# Fitting a minibinder to a DUF1579 protein

A surface that mixes greasy side chains, charges and exposed backbone poses a chemical problem: a binder must cover the nonpolar parts while compensating polar groups for the water they lose. Here that surface spans strands and loops of a DUF1579 domain-containing protein from Alphaproteobacteria. All structures and binding effects below are computed, not measured in a laboratory.

Target: MFHKISFALAMGLCALPVSANSAEETPTAATPAQQFSAITSLVGKWDVEGNDVLKIHFEATAGGSVIVEKWMAGDRMHSLTIYHMDGDRLLATHYCPQGNQPRLAAGLSLDGGIRLTFQDATDLDSKESYQHDLHLSVKEDGSLIRSETYWGPEGAGDESSLMLTRAAG

Starting 64-residue binder: LEGLTLDQLEIRLHFAWDDAMDNGRDNLPKEVKEKYVFFFNDYGMDHTPEEVEELREVIRELEK

The two are predicted to dock like this:
Amino acid sequence: MFHKISFALAMGLCALPVSANSAEETPTAATPAQQFSAITSLVGKWDVEGNDVLKIHFEATAGGSVIVEKWMAGDRMHSLTIYHMDGDRLLATHYCPQGNQPRLAAGLSLDGGIRLTFQDATDLDSKESYQHDLHLSVKEDGSLIRSETYWGPEGAGDESSLMLTRAAG
Amino acid sequence: LEGLTLDQLEIRLHFAWDDAMDNGRDNLPKEVKEKYVFFFNDYGMDHTPEEVEELREVIRELEK
């Protein structure tokens, strides 16, 4: 993290103070390991804006080596996504009611957000849609934008986004 | 159902189907089952307004 310090100048005769600037952050790329670290920071329960049925829970397990994203409706789990490292790669596997298991991988994220894209899948029927892209972006106010695309036999669908906020404790 | 987005409807469809099956409604009309399979296979994809209304009707039938 880089900080740029400026001086606030209050000079006697002249009205030209030297301003002290606060830290300046430059957008930086995020490696897969940095993206996994950011996913670990999401642990907890999240409310979905505009959806009072769906809750999203991020949970750590396996000594912190695995993060599980659970989509919950009351006590029932709809689906989950499991995140972990494989050497210097970040992988995510999606488990949904369709019964296919797309596996996504993170590359370098040029805007510093968490970005994964389709690598392969198990049990994917040629007629079925599947998760292809996932983007997780934590805003400065601590809210989370979760965006995804599905692909089907006819090509890519439109991007779908959810706005998440941490559940009140 | 009118206030739900497509994503919300697709999640609700899954639970409506599970509940119907758990309650022994495995002899639903053929048309309802066929439309369920269509929306199930096309999860996360785009749908026309007419298709979204069909999705709502399938959910209503399952939730009866």

Each candidate swaps binder residues in the current lead, the best design so far.

## Helix 1, helix 2 and the adjoining loop

Q: What do Asn41His and Gly44Phe do?

A: Predicted affinity falls. In helix 2, Asn41 hydrogen-bonds through its backbone to target Ser129, while the loop's Gly44 grazes target Tyr150. Added bulk may disturb this region, but the candidate cannot be placed reliably.

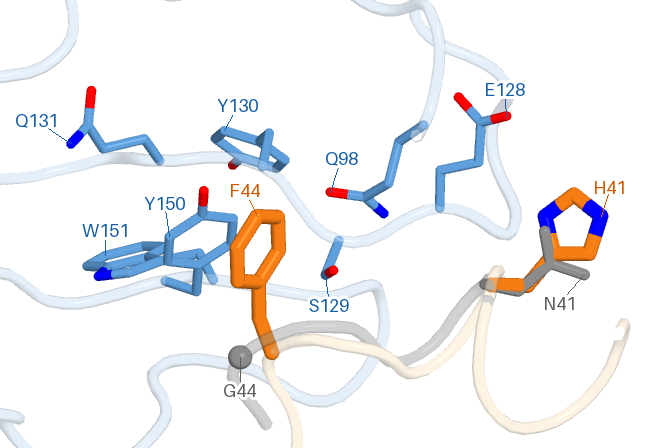
Asn41His and Gly44Phe overlaid on the earlier pose near target Ser129 and Tyr150, with old side chains gray, new ones orange and target residues blue. Here and below, any dashes link polar atoms that lie close in one sampled model; the text counts only contacts that most of the models share.

Q: How does His14Phe fare in helix 1?

A: It brings a large predicted gain and becomes the current lead. Histidine lies against target His78 and Pro97; phenylalanine keeps only Pro97, whose nonpolar ring plausibly prefers a less polar neighbor. Elsewhere, binder Asn41 gains contact with target Lys127, and binder Tyr43 with target Cys96.

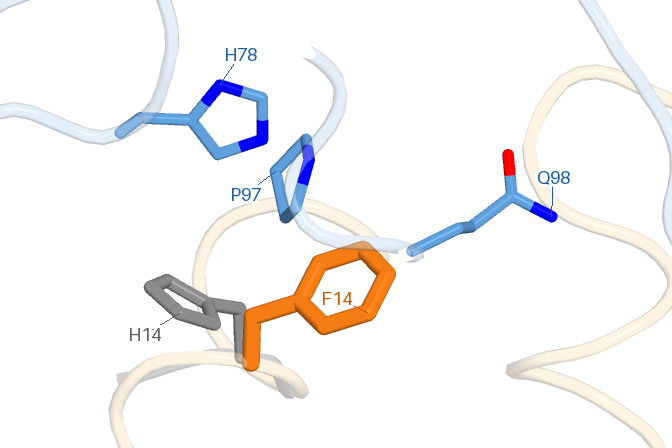
His14Phe beside target His78, Pro97 and Gln98.

Q: What about Asp18Phe with Asn41Tyr?

A: The pair is computed to be strongly unfavorable. Asp18 only brushes target Arg76, whereas Asn41 engages target Lys127 and Ser129. A ring may crowd that loop, though no dependable pose shows it.

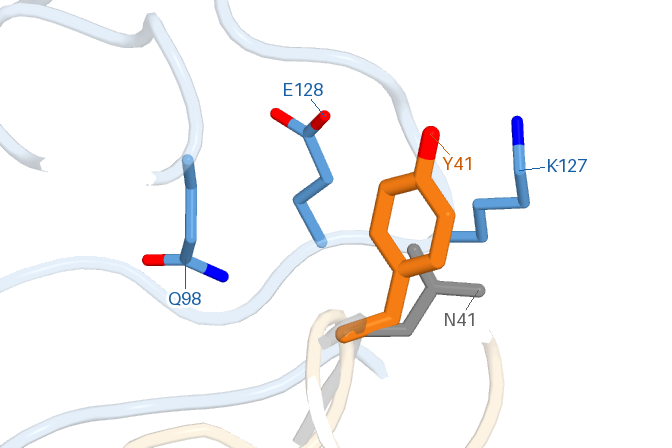
Asn41Tyr overlaid on the earlier pose near target Gln98, Lys127 and Glu128.

Q: What follows from Gln8His and Ile11Tyr?

A: Predicted affinity falls sharply. His8 keeps contact with target Asn51 and adds a hydrogen bond. Tyr11 stays on target Leu54 but trades His78 for Trp71 and Leu162. The binder shifts, perhaps to accommodate tyrosine, and its Phe15 and Tyr43 lose target Arg76 and Cys96, respectively.

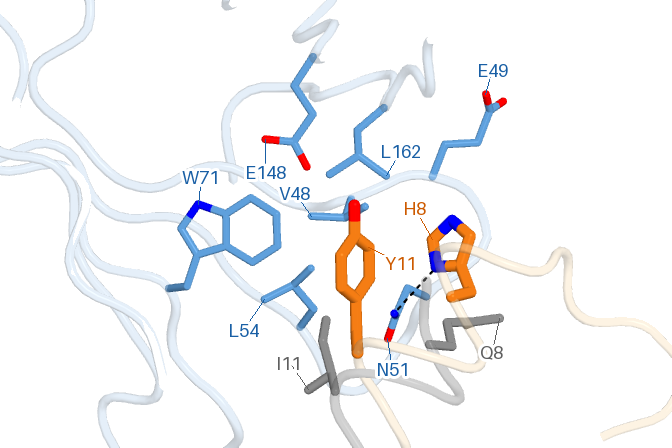
Gln8His and Ile11Tyr among target Asn51, Leu54, Trp71 and Leu162.

Q: And Phe15Asn with Asn41Trp?

A: A large predicted loss results, with no trustworthy placement. The swaps remove a ring resting on target Ala73, Arg76 and His78 and add bulk near target Lys127. Either could be responsible.

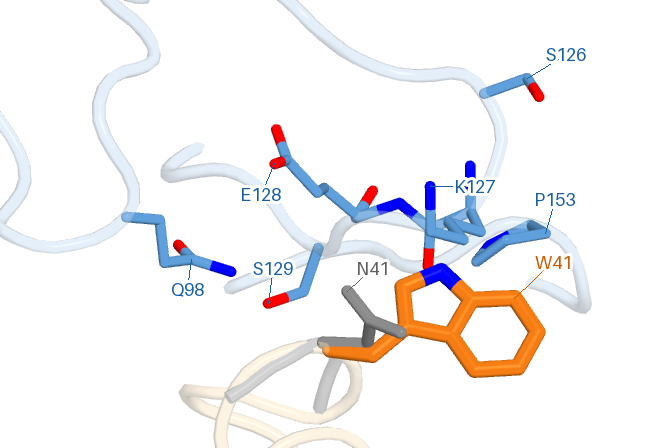
Asn41Trp overlaid on the earlier pose near target Lys127, Glu128 and Ser129.

Q: What happens with Tyr43Phe and Met45Ser in the loop?

A: Predicted affinity falls steeply, and the pose is uncertain. Phenylalanine lacks the hydroxyl that bonds to target His78. Serine is probably too short to replace methionine across target Ser129, Tyr150, Trp151 and Gly152.

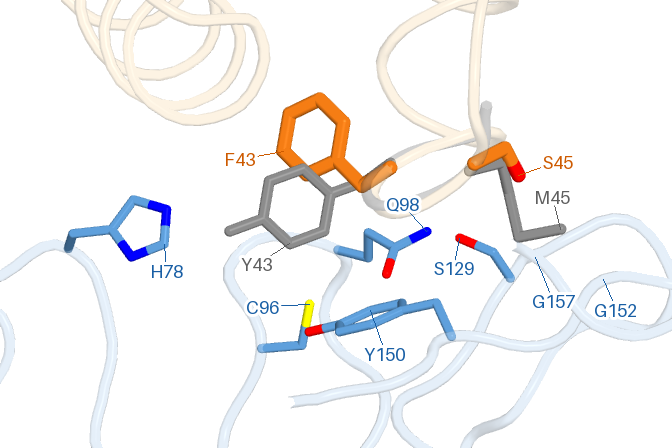
Tyr43Phe and Met45Ser overlaid on the earlier pose near target His78, Ser129 and Tyr150.

Q: What does Ile11Tyr do alone?

A: It is computed to be highly unfavorable. Isoleucine nestles against target Leu54 and His78, while the tyrosine candidate finds no convincing fit. This spot seems to suit a compact hydrophobic group.

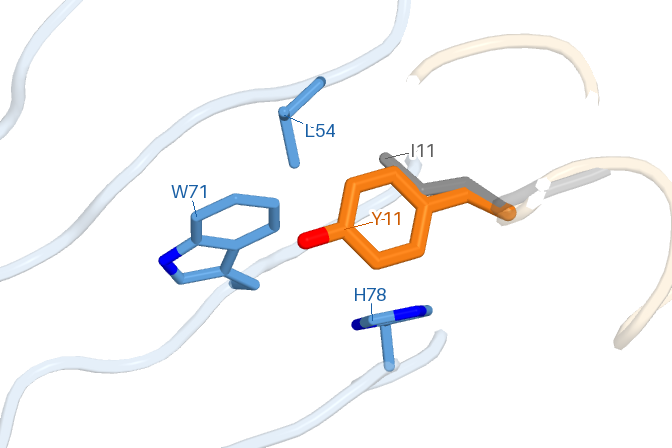
Ile11Tyr overlaid on the earlier pose beside target Leu54, Trp71 and His78.

## Around the binder's loop

Q: How do Tyr43Trp and Met45Leu compare with the current lead?

A: They give a large predicted loss and an unreliable pose. Both original residues contact target Tyr150. A wider ring and a branched chain preserve hydrophobic character, suggesting that shape also matters.

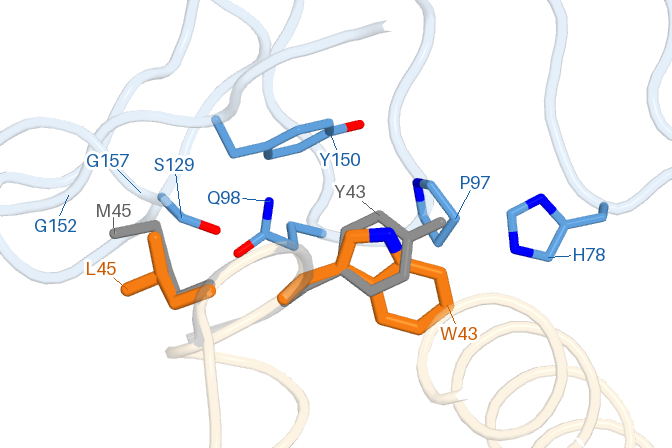
Tyr43Trp and Met45Leu near target His78, Gln98 and Tyr150.

Q: What is the effect of Tyr43His?

A: Predicted affinity falls. Histidine retains target Gln98, Tyr150 and the backbone bond to Ser129, but loses the target's Cys96 contact and His78 hydrogen bond. The shorter side chain apparently lacks the reach.

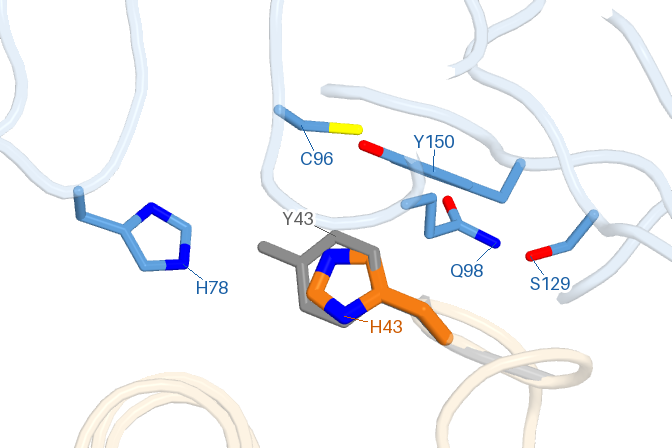
Tyr43His beside target His78, Cys96, Gln98 and Tyr150.

Q: What comes of Asp42Lys and Asp46Asn?

A: Predicted affinity rises, and both swaps join the current lead. Asn46 keeps aspartate's hydrogen bond to the backbone of target Asp158 and adds one to its side chain. Lys42 only skims target Ser129 and Glu154. Relief of repulsion between the aspartates is a likely explanation, though neither swap is isolated.

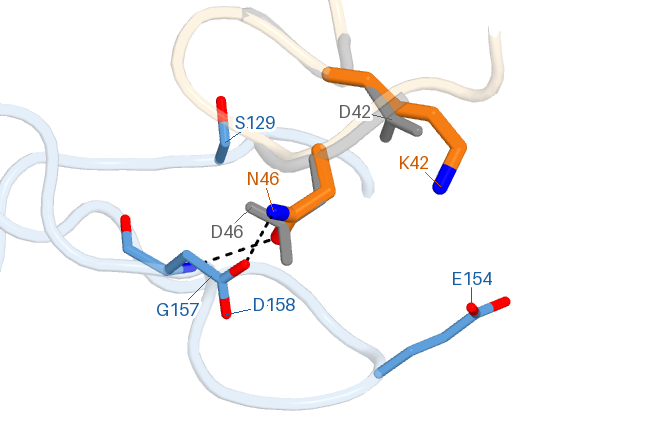
Asp42Lys and Asp46Asn near target Ser129, Glu154 and Asp158.

## Contacts around target His78 and Tyr150

Q: How does Phe15Glu fare?

A: The predicted loss is large, and no credible pose emerges. Glutamate could in principle pair with target Arg76, but it probably cannot replace the ring's broad contact with target Ala73, Arg76 and His78.

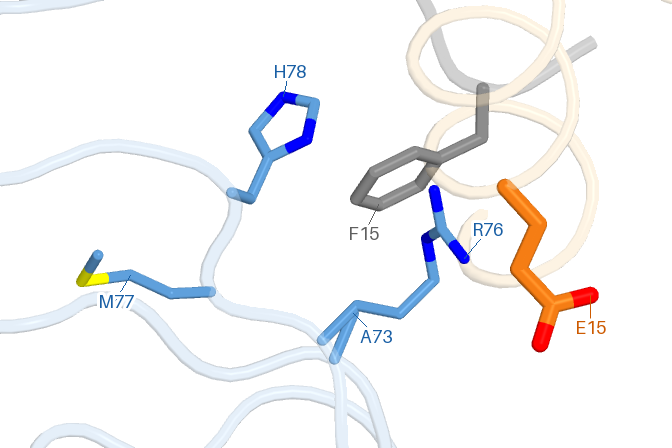
Phe15Glu beside target Ala73, Arg76 and His78.

Q: What about Met45Ser by itself?

A: Predicted affinity falls sharply, leaving the placement unresolved. Methionine stretches along target Ser129, Tyr150, Trp151, Gly152 and Gly157, a surface that small, polar serine would probably leave uncovered.

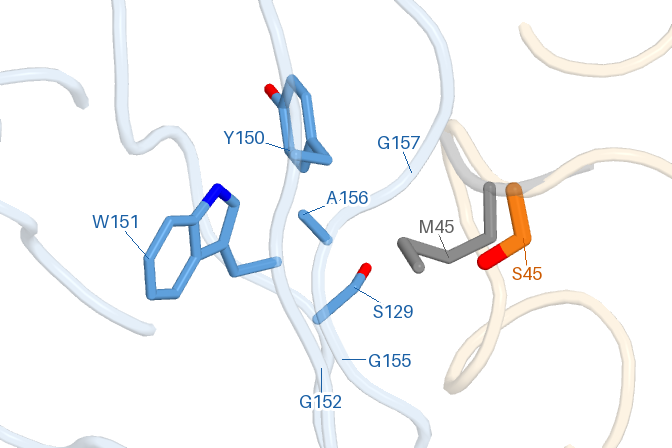
Met45Ser near target Ser129, Tyr150, Trp151 and Gly152.

Q: What do Phe40Ile and Tyr43Phe do together?

A: They are computed to be unfavorable. Ile40 preserves the packing and backbone bond with target Gln98, while Phe43 loses target His78 and Cys96. That points toward the missing hydroxyl, although helix 1 contacts also rearrange and Ile40 may contribute.

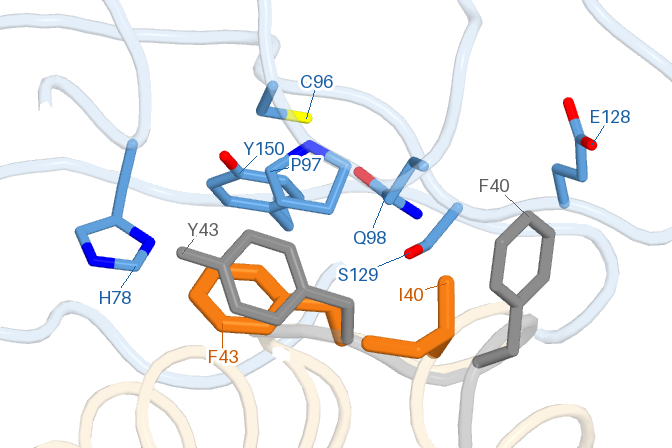
Phe40Ile and Tyr43Phe among target His78, Cys96, Gln98 and Tyr150.

Q: And Phe15Val with Tyr43Met?

A: The result is a large predicted loss. Val15 scarcely reaches target Ala73 and Arg76, and Met43 gives up target His78 and Cys96. New salt bridges from binder Asp18 and Asp22 to target Arg76 apparently cannot compensate.

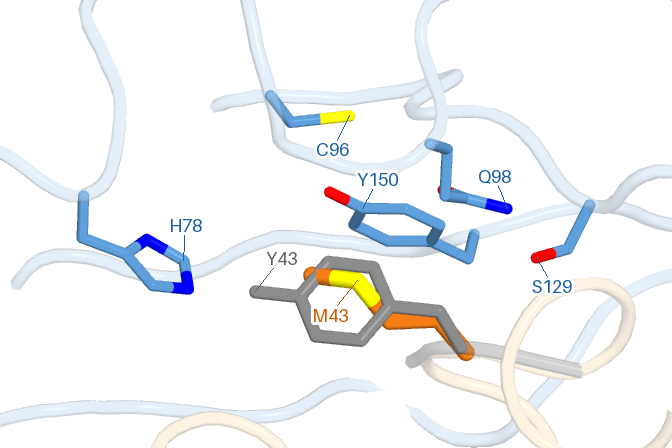
Tyr43Met beside target His78, Cys96, Gln98 and Tyr150.

## Along helix 1 and beside target Asp158

Q: What happens with Asp7Leu and Gln8Thr?

A: The pair is computed to be favorable and is carried forward. Asp7 hardly meets target Ser160 and Leu162, whereas leucine settles against target Trp71 and Leu162. Thr8 keeps the hydrogen bond to target Asn51 and contacts target Val53. Better nonpolar coverage from either swap could explain the result.

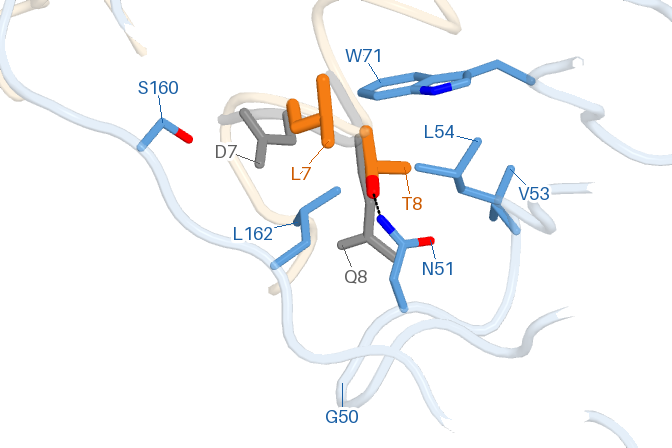
Asp7Leu and Gln8Thr near target Asn51, Val53, Trp71 and Leu162.

Q: What follows from Leu7Ala and Phe14Trp?

A: Predicted affinity falls steeply. Alanine abandons target Trp71 and Leu162, and binder Thr8 loses target Asn51 and Val53. Tryptophan reaches target His78 and Gln98 as well as Pro97, but its bulk may unsettle the helix. The two effects cannot be separated.

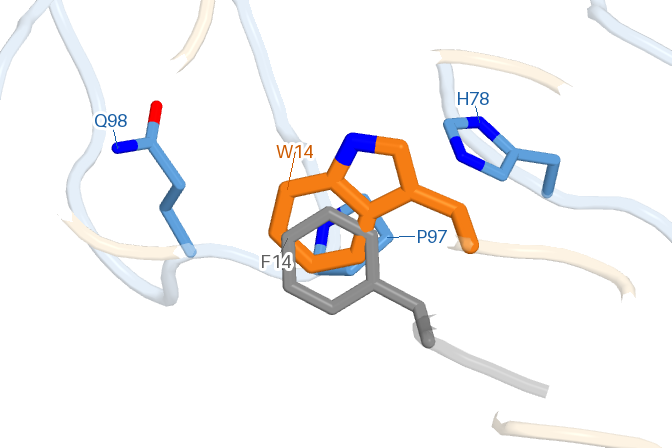
Phe14Trp beside target His78, Pro97 and Gln98.

Q: How does Asn46Lys compare?

A: Predicted affinity is essentially unchanged, so asparagine stays. A salt bridge to target Asp158 replaces packing and a hydrogen bond to that residue's backbone, apparently an even trade.

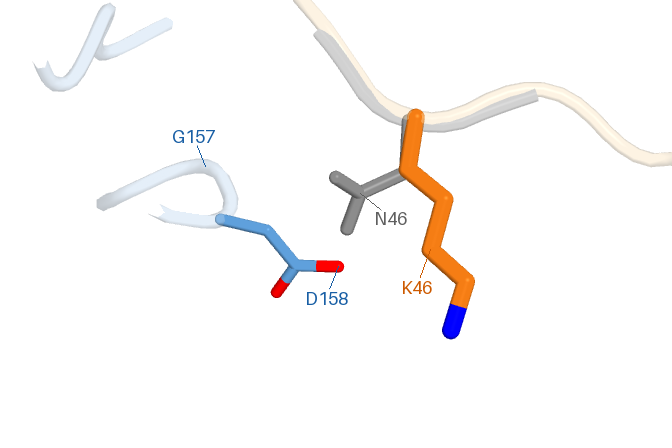
Asn46Lys beside target Gly157 and Asp158.

Q: What do Phe14Ile and Asp18Ile do?

A: They produce a predicted loss. Ile14 still meets target Pro97, and Ile18 still only grazes target Arg76, so these contacts explain little. Binder Phe15 does lose target Ala73, which may contribute.

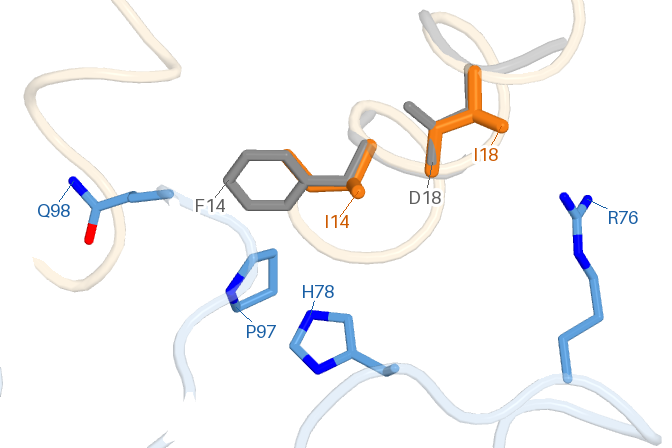
Phe14Ile and Asp18Ile near target Arg76, His78 and Pro97.

## The whole interface

The best design carries Asp7Leu, Gln8Thr, His14Phe, Asp42Lys and Asp46Asn. It shows a large predicted gain over the start, with a confidently modelled interface.

Its sequence: LEGLTLLTLEIRLFFAWDDAMDNGRDNLPKEVKEKYVFFFNKYGMNHTPEEVEELREVIRELEK

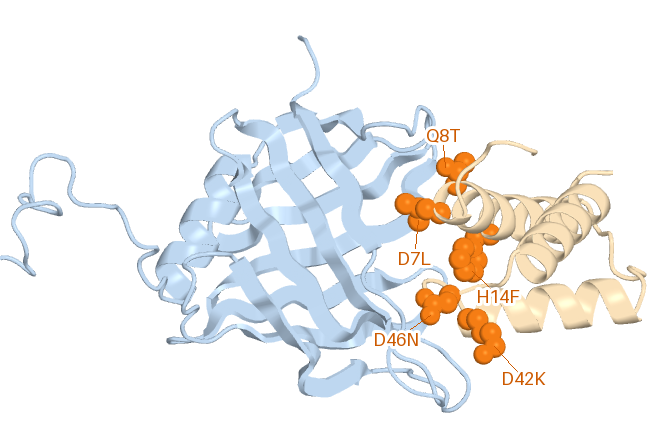
The final complex, with the target pale blue, the binder pale orange and side chains that differ from the start as orange spheres.

On helix 1, the predictions favor a closely fitted nonpolar face: Leu7 on target Trp71 and Leu162, compact Ile11 on target Leu54 and His78, Phe14 on target Pro97, and Phe15 across target Ala73, Arg76 and His78. Polar contacts flank it, with binder Thr8 bonding to target Asn51 and binder Asp19 pairing with target Arg76.

In helix 2, the favored design keeps backbone bonds from Phe40 to target Gln98 and from Asn41 to target Ser129. In the loop, the predictions prefer Tyr43, whose hydroxyl reaches target His78, and long, flexible Met45 along target Tyr150 and Trp151. Position 46 appears best neutral and polar, or positive, opposite target Asp158.

The predictions argue against tyrosine at binder position 11, small or polar replacements at 15 and 45, and replacing Tyr43. Rings at 41 also look unfavorable, though they appear only alongside other swaps.